An exposed β-strand edge poses a two-part chemical problem: its backbone needs hydrogen-bond partners, while the side chains around it mix greasy surface with charges that are costly to bury. That was the site on this target, an archease domain-containing protein from an Acidobacteriota bacterium, and its partner was a 66-residue minibinder. All structures and binding effects here were computed, and none was measured.

Target sequence: MYQFFDHTGEELFDSEAQALTDTLTDRTAVREVEQAAVSLQASSLEDLLVEWLNELVYRFEVHQWLTAGTALKIAGDTAGWRLDGTIAGERFDPARHPARVLVKSATYHGLSVTETPDGWRARIIFDI

Starting binder: DDDDDDWELVIDLVLLNDGTGYIIAYAEKDDDPDIILGAYLQRPDGTRVPLEDADIVEDVRAYLAQ

Backbone model:
């Protein structure tokens, strides 16, 4: 089976990334001055979302990377789901970026990603 | 780390076909009241505006809980 994830679905992943950044710091203070590639695979869309958010958590923990914007392509087939694209942002700077909530990981607890007639609903729970 | 029975972060999101979105981020723990960490309206152009009216925030949370 061959699927493309439509524009609204890619916006869902971008919106989740923006929400994560806003919990880590003041999202409006994060500039798009660097770009980095991202490529992920998962067996389901829900798994892909958790892996996506955990990749961003990892990049913050290890590289102090804060994500401000994304340009993503998401596709599914019989082998699974893929996410490819770029993330734009900058390294955490304590002079400009207030520290807010420490996020340890995105979890599968209560995870929900649902397409509705009107769009998408999602619930993601993180360990903090 | 002592987080086994501590707070978790919940991000609830709805994204409508026209690009309008509602995002609520809150901390939750067992029997404690939820703590709202952020609440936002996302406009179709992608800009986000804080939802600062507590009554509106609770209406959105009730909608998302359906």
């Amino acid at each position: 089976m061959y699927q493309f994830f439509d524009h609204t679905g890619e916006e869902l992943f971008d919106s989740e990334a923006q929400a994560l950044t806003d919990t880590l710091t003041d999202r409006t203070a994060v500039r798009e001055v660097e770009q980095a590639a991202v490529s992920l695979q998962a067996s389901s869309l829900e798994d892909l979302l958790v892996e996506w958010l955990n990749e961003l958590v990892y990049r913050f923990e290890v590289h102090q990377w804060l994500t401000a914007g994304t340009a993503l392509k998401i596709a599914g087939d019989t082998a699974g789901w893929r996410l490819d694209g770029t993330i734009a942002g900058e390294r955490f700077d304590p002079a400009r970026h207030p520290a807010r909530v420490l996020v340890k990981s995105a979890t599968y607890h209560g995870l929900s990603v649902t397409e509705t007639p009107d769009g998408w609903r999602a619930r993601i729970i993180f360990d903090i | 780390d002592d987080d086994d029975d501590d707070w978790e972060l919940v991000i609830d999101l709805v994204l409508l076909n026209d690009g309008t979105g509602y995002i609520i981020a809150y901390a939750e723990k067992d029997d404690d009241p939820d703590i709202i960490l952020g609440a936002y309206l996302q406009r179709p152009d992608g800009t986000r505006v804080p939802l600062e009216d507590a009554d509106i925030v609770e209406d959105v949370r009730a909608y998302l809980a359906q």

Target residues are labelled as such, and all others belong to the binder. In the starting model, the binder's first strand paired with the target, the backbones of L9, I11, L13 and L15 hydrogen-bonding to target F126, I124, A122 and W120 respectively. Their side chains reached toward the target's neighbouring helical surface. D12 and Y26 engaged target R123, and the end of the binder's helix lay by target R121.

Round 1 tried E8Y/L15Y/N17H/Y26E, and as a result predicted affinity fell sharply. Y15 gained a hydrogen bond to target E11 but gave up leucine's packing against target L12. H17 lost asparagine's side-chain hydrogen bonds to the backbone of target P117 and D118, and E26 dropped the bond to target R123, while Y8 still rested on target I125. Any of those losses could have contributed.

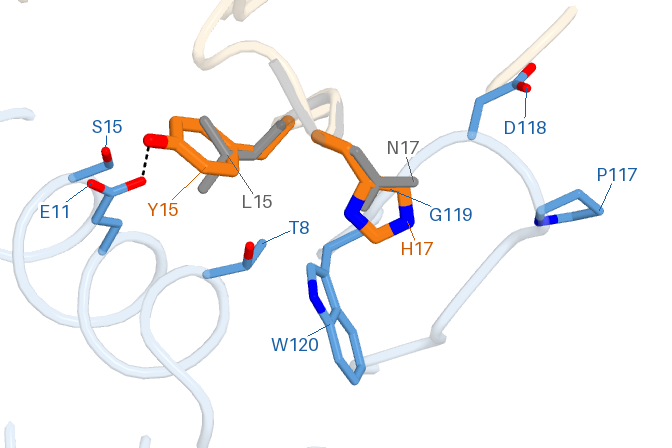
L15Y and N17H near target E11, L12's neighbour T8, P117 and D118, with old side chains gray, new ones orange and target residues blue. Here and below, any dashes link polar atoms that lie close in one sampled model; the text counts only contacts that most of the models share.

Once A65R was made in round 2, the binder was predicted to bind about as before. This helix position had no stable target contact as alanine, and arginine only grazed target R123. The starting design remained the running best.

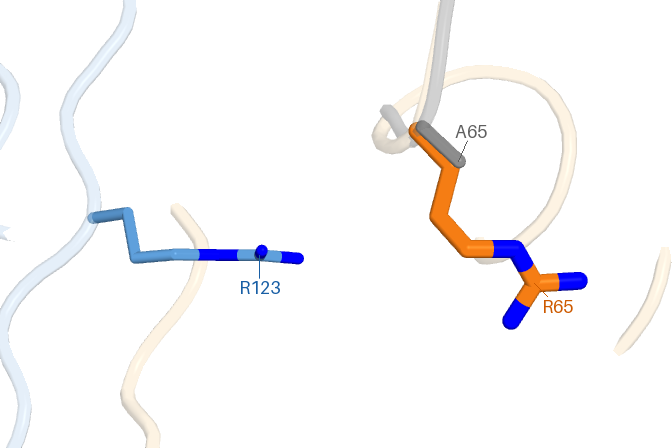
A65R beside target R123.

The round 3 variant, D3S/L9I/V14P/N17M, gave a large loss in predicted affinity. The complex could not be modelled reliably, so there were no new contacts to interpret. V14P is a reasonable suspect, since proline lacks a backbone NH and fits poorly within a strand, but the other three mutations also altered interface residues.

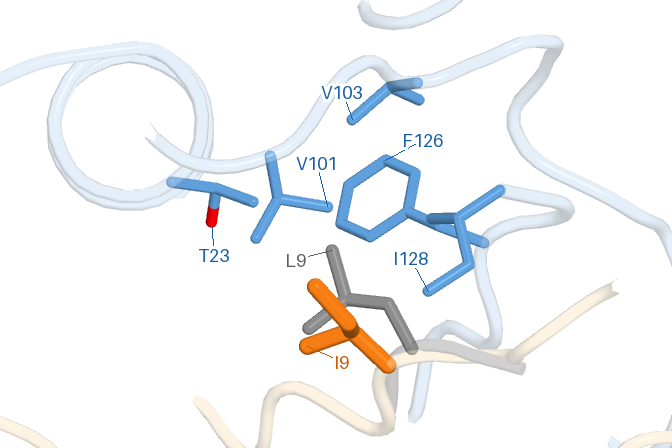
L9I with target T23, F126 and I128.

With V14Q/Y40R/R48E/L64F in round 4, the binder's modelled hold loosened greatly. R40 replaced tyrosine's hydrogen bond and packing at target D22 with a salt bridge, but came near the like charge of target R100. E48 paired with target R27, Q14 traded packing on target R121 for a bond to the target W120 backbone, and F64 leaned on target R121. The contacts do not clearly explain so large a drop, though exposed salt bridges often repay little of their desolvation cost.

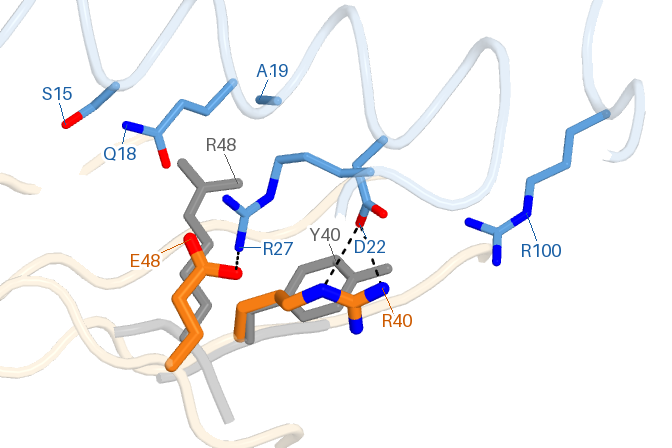
R48E and Y40R with target D22, R27 and R100.

Introduced alone in round 5, L64A was an improvement for predicted binding. In the helix, L64 had hydrogen-bonded through its backbone to target R121, whereas alanine only brushed that area. Its neighbours gained contacts: the R61 backbone bonded to target R123, Y63 packed against target R121, and Q66 hydrogen-bonded to that same arginine. V14 and N17 each gave up some contact, but the smaller side chain apparently let the helix settle more favorably. This became the running best.

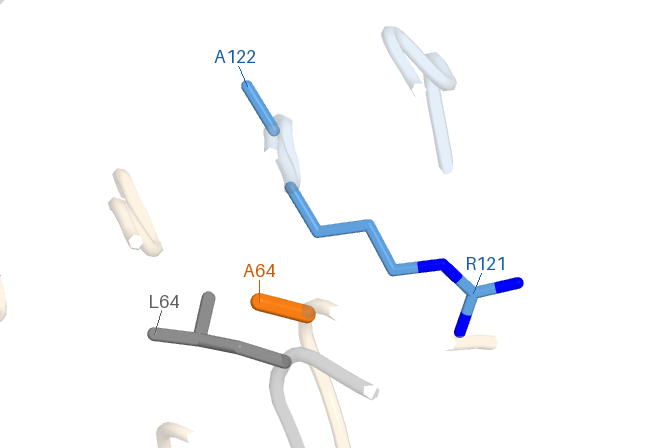
L64A near target R121 and A122, with the old binder laid onto the new pose.

As a result of L9R in round 6, computed affinity dropped steeply. Leucine had nestled among target T23, F126 and I128. Arginine kept the strand pairing and added a hydrogen bond to target T23, but lost the packing against target F126. The likely lesson of this single mutation is that a new hydrogen bond cannot pay for putting a charge into a largely nonpolar pocket.

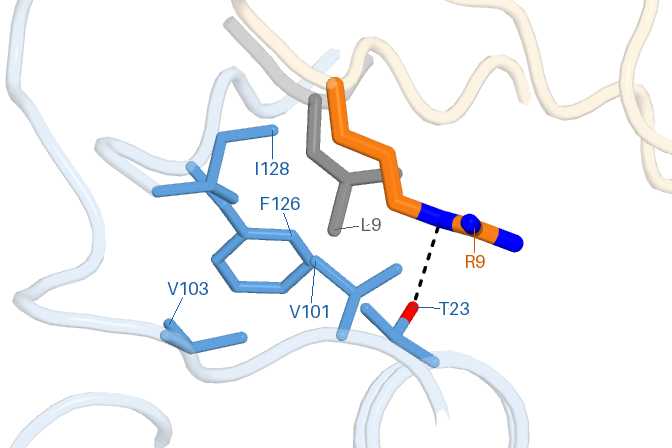
L9R among target T23, V101, V103, F126 and I128.

Once E8D/L16K/Q42E/A65R went in for round 7, the binder was expected to bind more loosely. D8 sat close to target D127 and R65 close to target R123, both like-charge pairings. E42 lost glutamine's hydrogen bond to target S15, and K16 stayed as peripheral as leucine had been. Several small penalties may have added up.

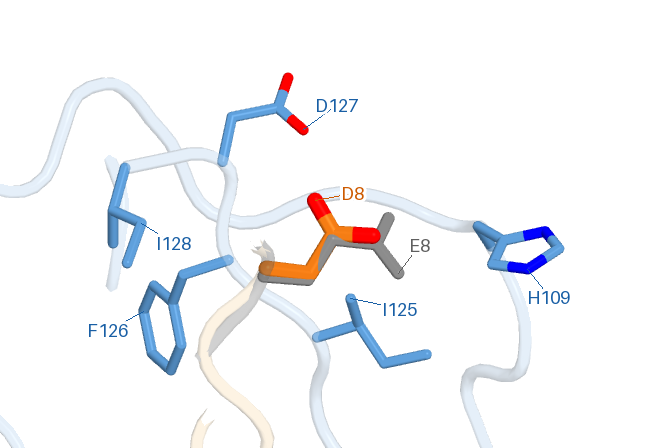
E8D with target I125 and D127.

Round 8's variant, I11E/Q42H/Y63W/A65P, produced a large predicted loss. I11, central to the pairing strand, had packed against target A19 and F126. Glutamate lost the first of these contacts and brought its charge near target E16, a plausible source of trouble. However, H42 also lost the bond to target S15, and although W63 and P65 both touched the target, proline may have strained the helix.

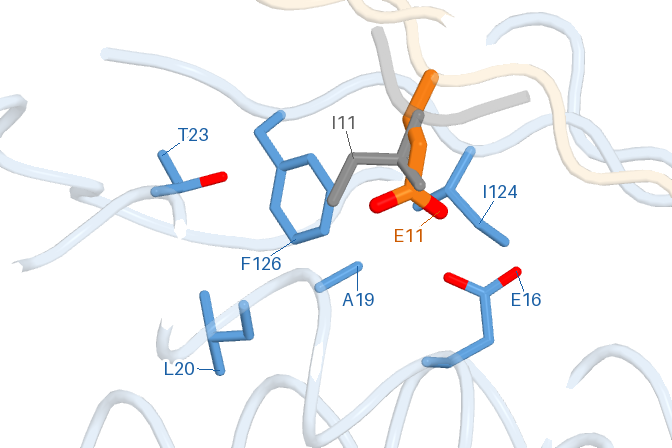
I11E with target E16, A19 and F126.

With Q42Y/V60P/R61E/Q66R in round 9, the predicted grip weakened greatly. E61 formed a salt bridge with target R121, but that arginine lost its hydrogen bond from position 66 and its packing with Y63. Y42 merely skimmed target S15, where glutamine had bonded. Position 60 had no stable target contact either way, so any harm from proline probably came through distorting the helix.

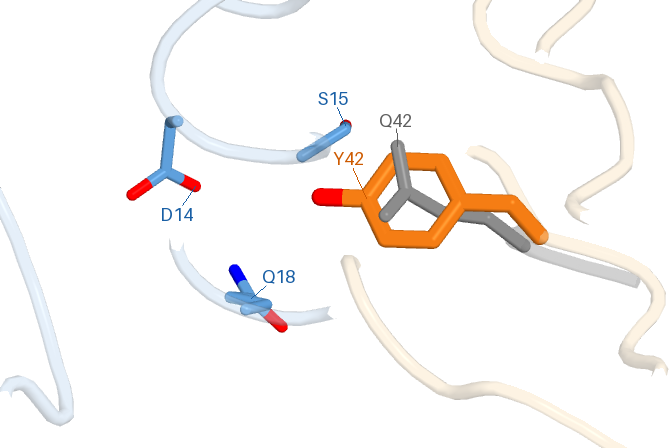
Q42Y near target D14, S15 and Q18.

Introduced in round 10, E28R/G38N/V57I/Y63L improved predicted binding. L63 kept tyrosine's packing against target R121, N38 lightly met target D22 and T23, I57 made no lasting contact, and R28 actually put a like charge near target R123. Elsewhere, L15 gained packing on target W120, while R48 formed a salt bridge with target D22 and lay against target R27. That suggests a subtle reseating of the binder, for which no single mutation can take credit. All four joined L64A in the running best.

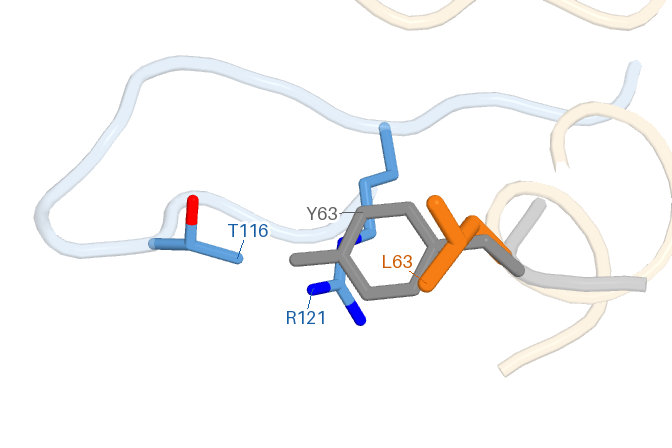
Y63L with target T116 and R121.

Round 11 brought E8P/L9H/L37V/R48S, and predicted affinity decreased drastically. No trustworthy bound arrangement emerged, so any explanation rests on what was replaced. Proline entered the pairing strand, a more polar histidine replaced the leucine against target F126, and serine removed the charge that had paired with target D22.

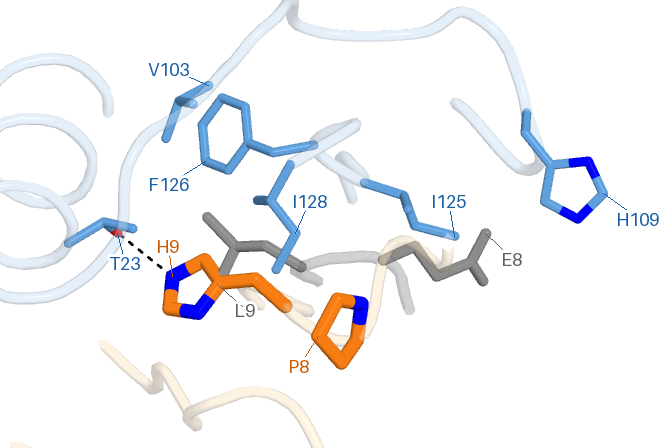
L9H and E8P with target T23, I125, F126 and I128.

Once it carried E8T/L9A/V14Y/A64P in round 12, the binder bound more loosely in the model. A9 kept its backbone bond and its contact with target I128, but no longer packed on target T23 or F126, presumably leaving the pocket underfilled. T8 still lay on target I125, and Y14 added a hydrogen bond to target D118. P64 made only light contact, and nearby Q66 lost its bond to target R121, so the helix may share the blame.

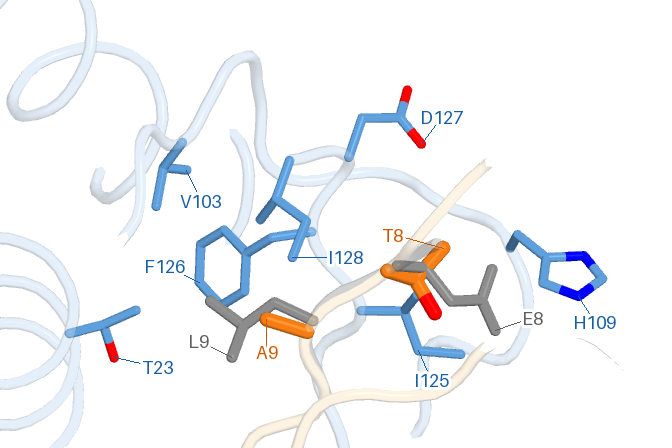
L9A and E8T with target T23, I125, F126 and I128.

The round 13 variant, E8A/L9M/N17D/I23V, came out at about parity in predicted affinity. Methionine, flexible and nonpolar, reproduced leucine's contacts with target T23, F126 and I128. D17 kept the backbone bond to target D118, while its side chain switched from the target loop to target H7. A8 and V23 made only glancing contact. The running best did not change.

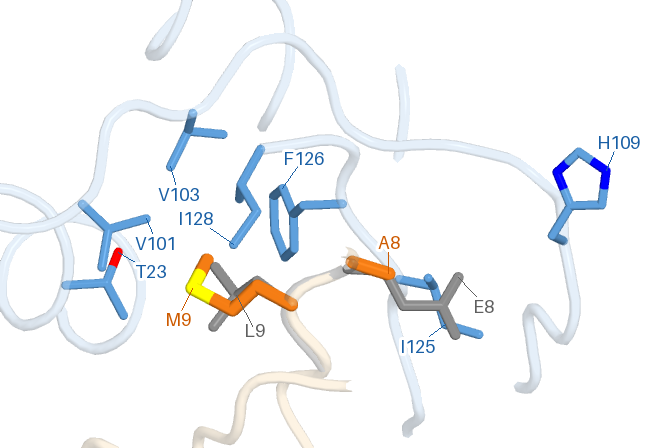
L9M and E8A with target T23, I125, F126 and I128.

With D12S/L13R/L16W/Q66E in round 14, the computed hold became much looser. S12 gave up the salt bridge to target R123, which also lost its bond from Y26. R13 hydrogen-bonded to target S15 but abandoned leucine's packing against target L12 and E16. New contacts from W16 to target D118 and from E66 to target R121 apparently could not offset losses in the middle of the strand.

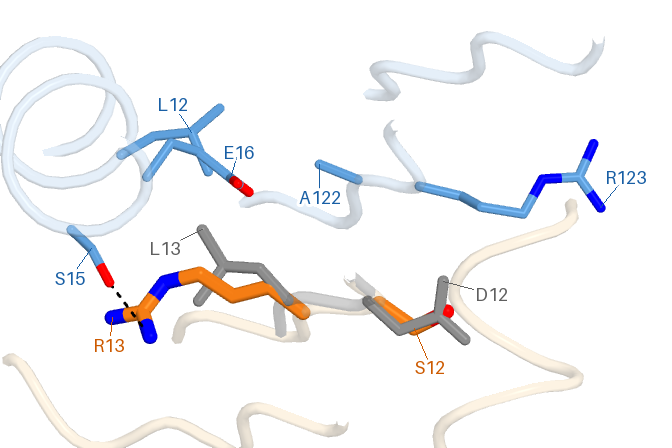
L13R and D12S with target L12, S15, E16 and R123.

Introduced in round 15, R61K was neutral for predicted binding and was not kept. This helix residue bonded to target R123 through its backbone, which lysine did too. The close approach of like charges disappeared, without evident benefit.

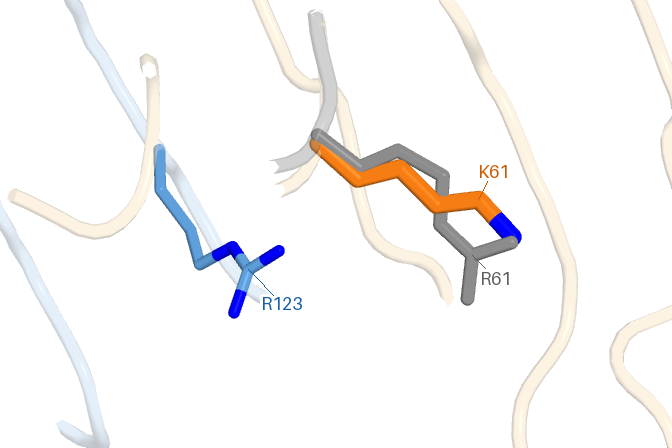
R61K beside target R123.

As a result of L9Y/D12E/R28L/Q42N in round 16, modelled affinity fell a long way. Y9 kept leucine's contacts and hydrogen-bonded to target T23, but W7 came off target I128, perhaps displaced by the larger ring. L28 removed a like charge near target R123, yet that arginine lost both its salt bridge from position 12 and its bond from Y26. Keeping the negative charge as glutamate was thus not enough to preserve the bridge in this combination. N42 scarcely reached target Q18.

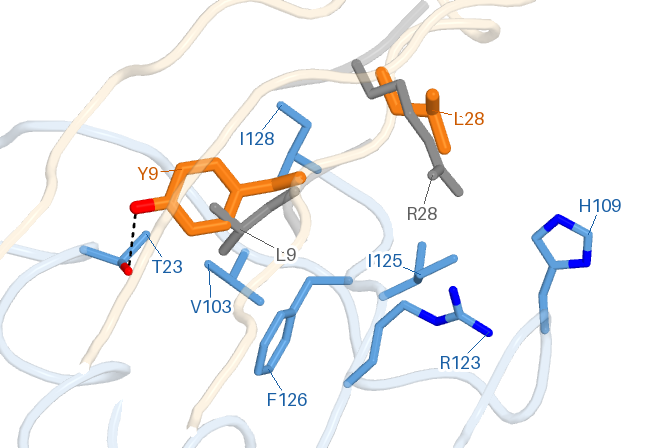
L9Y and R28L with target T23, R123, F126 and I128.

Once E8D was made alone in round 17, the binder was predicted to bind much as before, and the running best stood. Aspartate packed on target I125 as glutamate had, and its closeness to target D127 was tolerated. It was therefore probably not the sole cause of the round 7 loss, although the background differed.

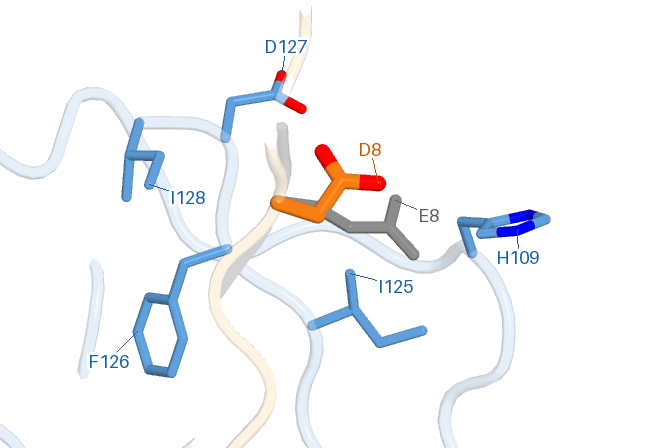
E8D with target H109, I125 and D127.

Round 18's variant, W7Y, also gave predicted parity and was not carried forward. Tyrosine covered target I128 as tryptophan had, suggesting that either aromatic ring serves at this loop position.

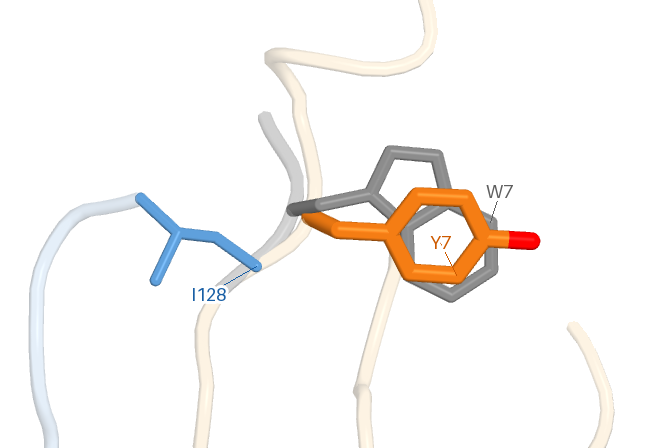
W7Y beside target I128.

With V10E/L13V/Y26F/L63F in round 19, the predicted hold loosened. E10 gained a salt bridge to target R123, but D12 lost its own, and F26 lacked the hydroxyl that had bonded to the same arginine. The shorter V13 no longer packed against target S15, while F63 stayed on target R121. The new charge pair seems to have replaced an existing one at best, while other contacts slipped away.

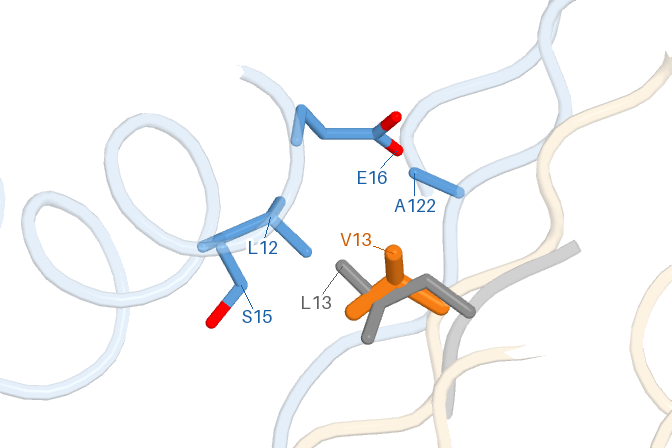
L13V with target L12, S15, E16 and A122.

The best design overall was the one from round 10, carrying E28R/G38N/V57I/Y63L/L64A. It was predicted to bind far better than the start, with a confidently modelled interface.

Final binder: DDDDDDWELVIDLVLLNDGTGYIIAYARKDDDPDIILNAYLQRPDGTRVPLEDADIIEDVRALAAQ

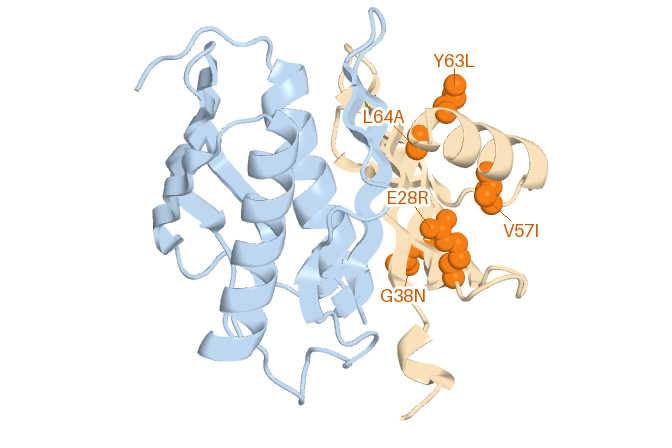
The whole final complex, with the target pale blue, the binder pale orange and side chains that differ from the start as orange spheres.

For this target, the predictions favor an unbroken pairing strand with nonpolar side chains at binder positions 9, 11, 13 and 15. The evidence is most direct at position 9, where leucine suited the pocket by target F126, methionine was tolerated alongside other mutations, and arginine alone was very costly. Around that core, they favor D12 and Y26 together on target R123, Y40 and R48 on target D22, and a small polar residue at 17 beside the target loop. In the helix, they prefer alanine to leucine at 64, with a hydrophobic neighbour at 63 against target R121. Positions 7, 8 and 61 allow some variation.

The things to avoid, inferred mostly from combined mutations, are charges on the strand's nonpolar face, prolines in the strand or helix, and new salt bridges bought at the expense of existing packing and hydrogen bonds.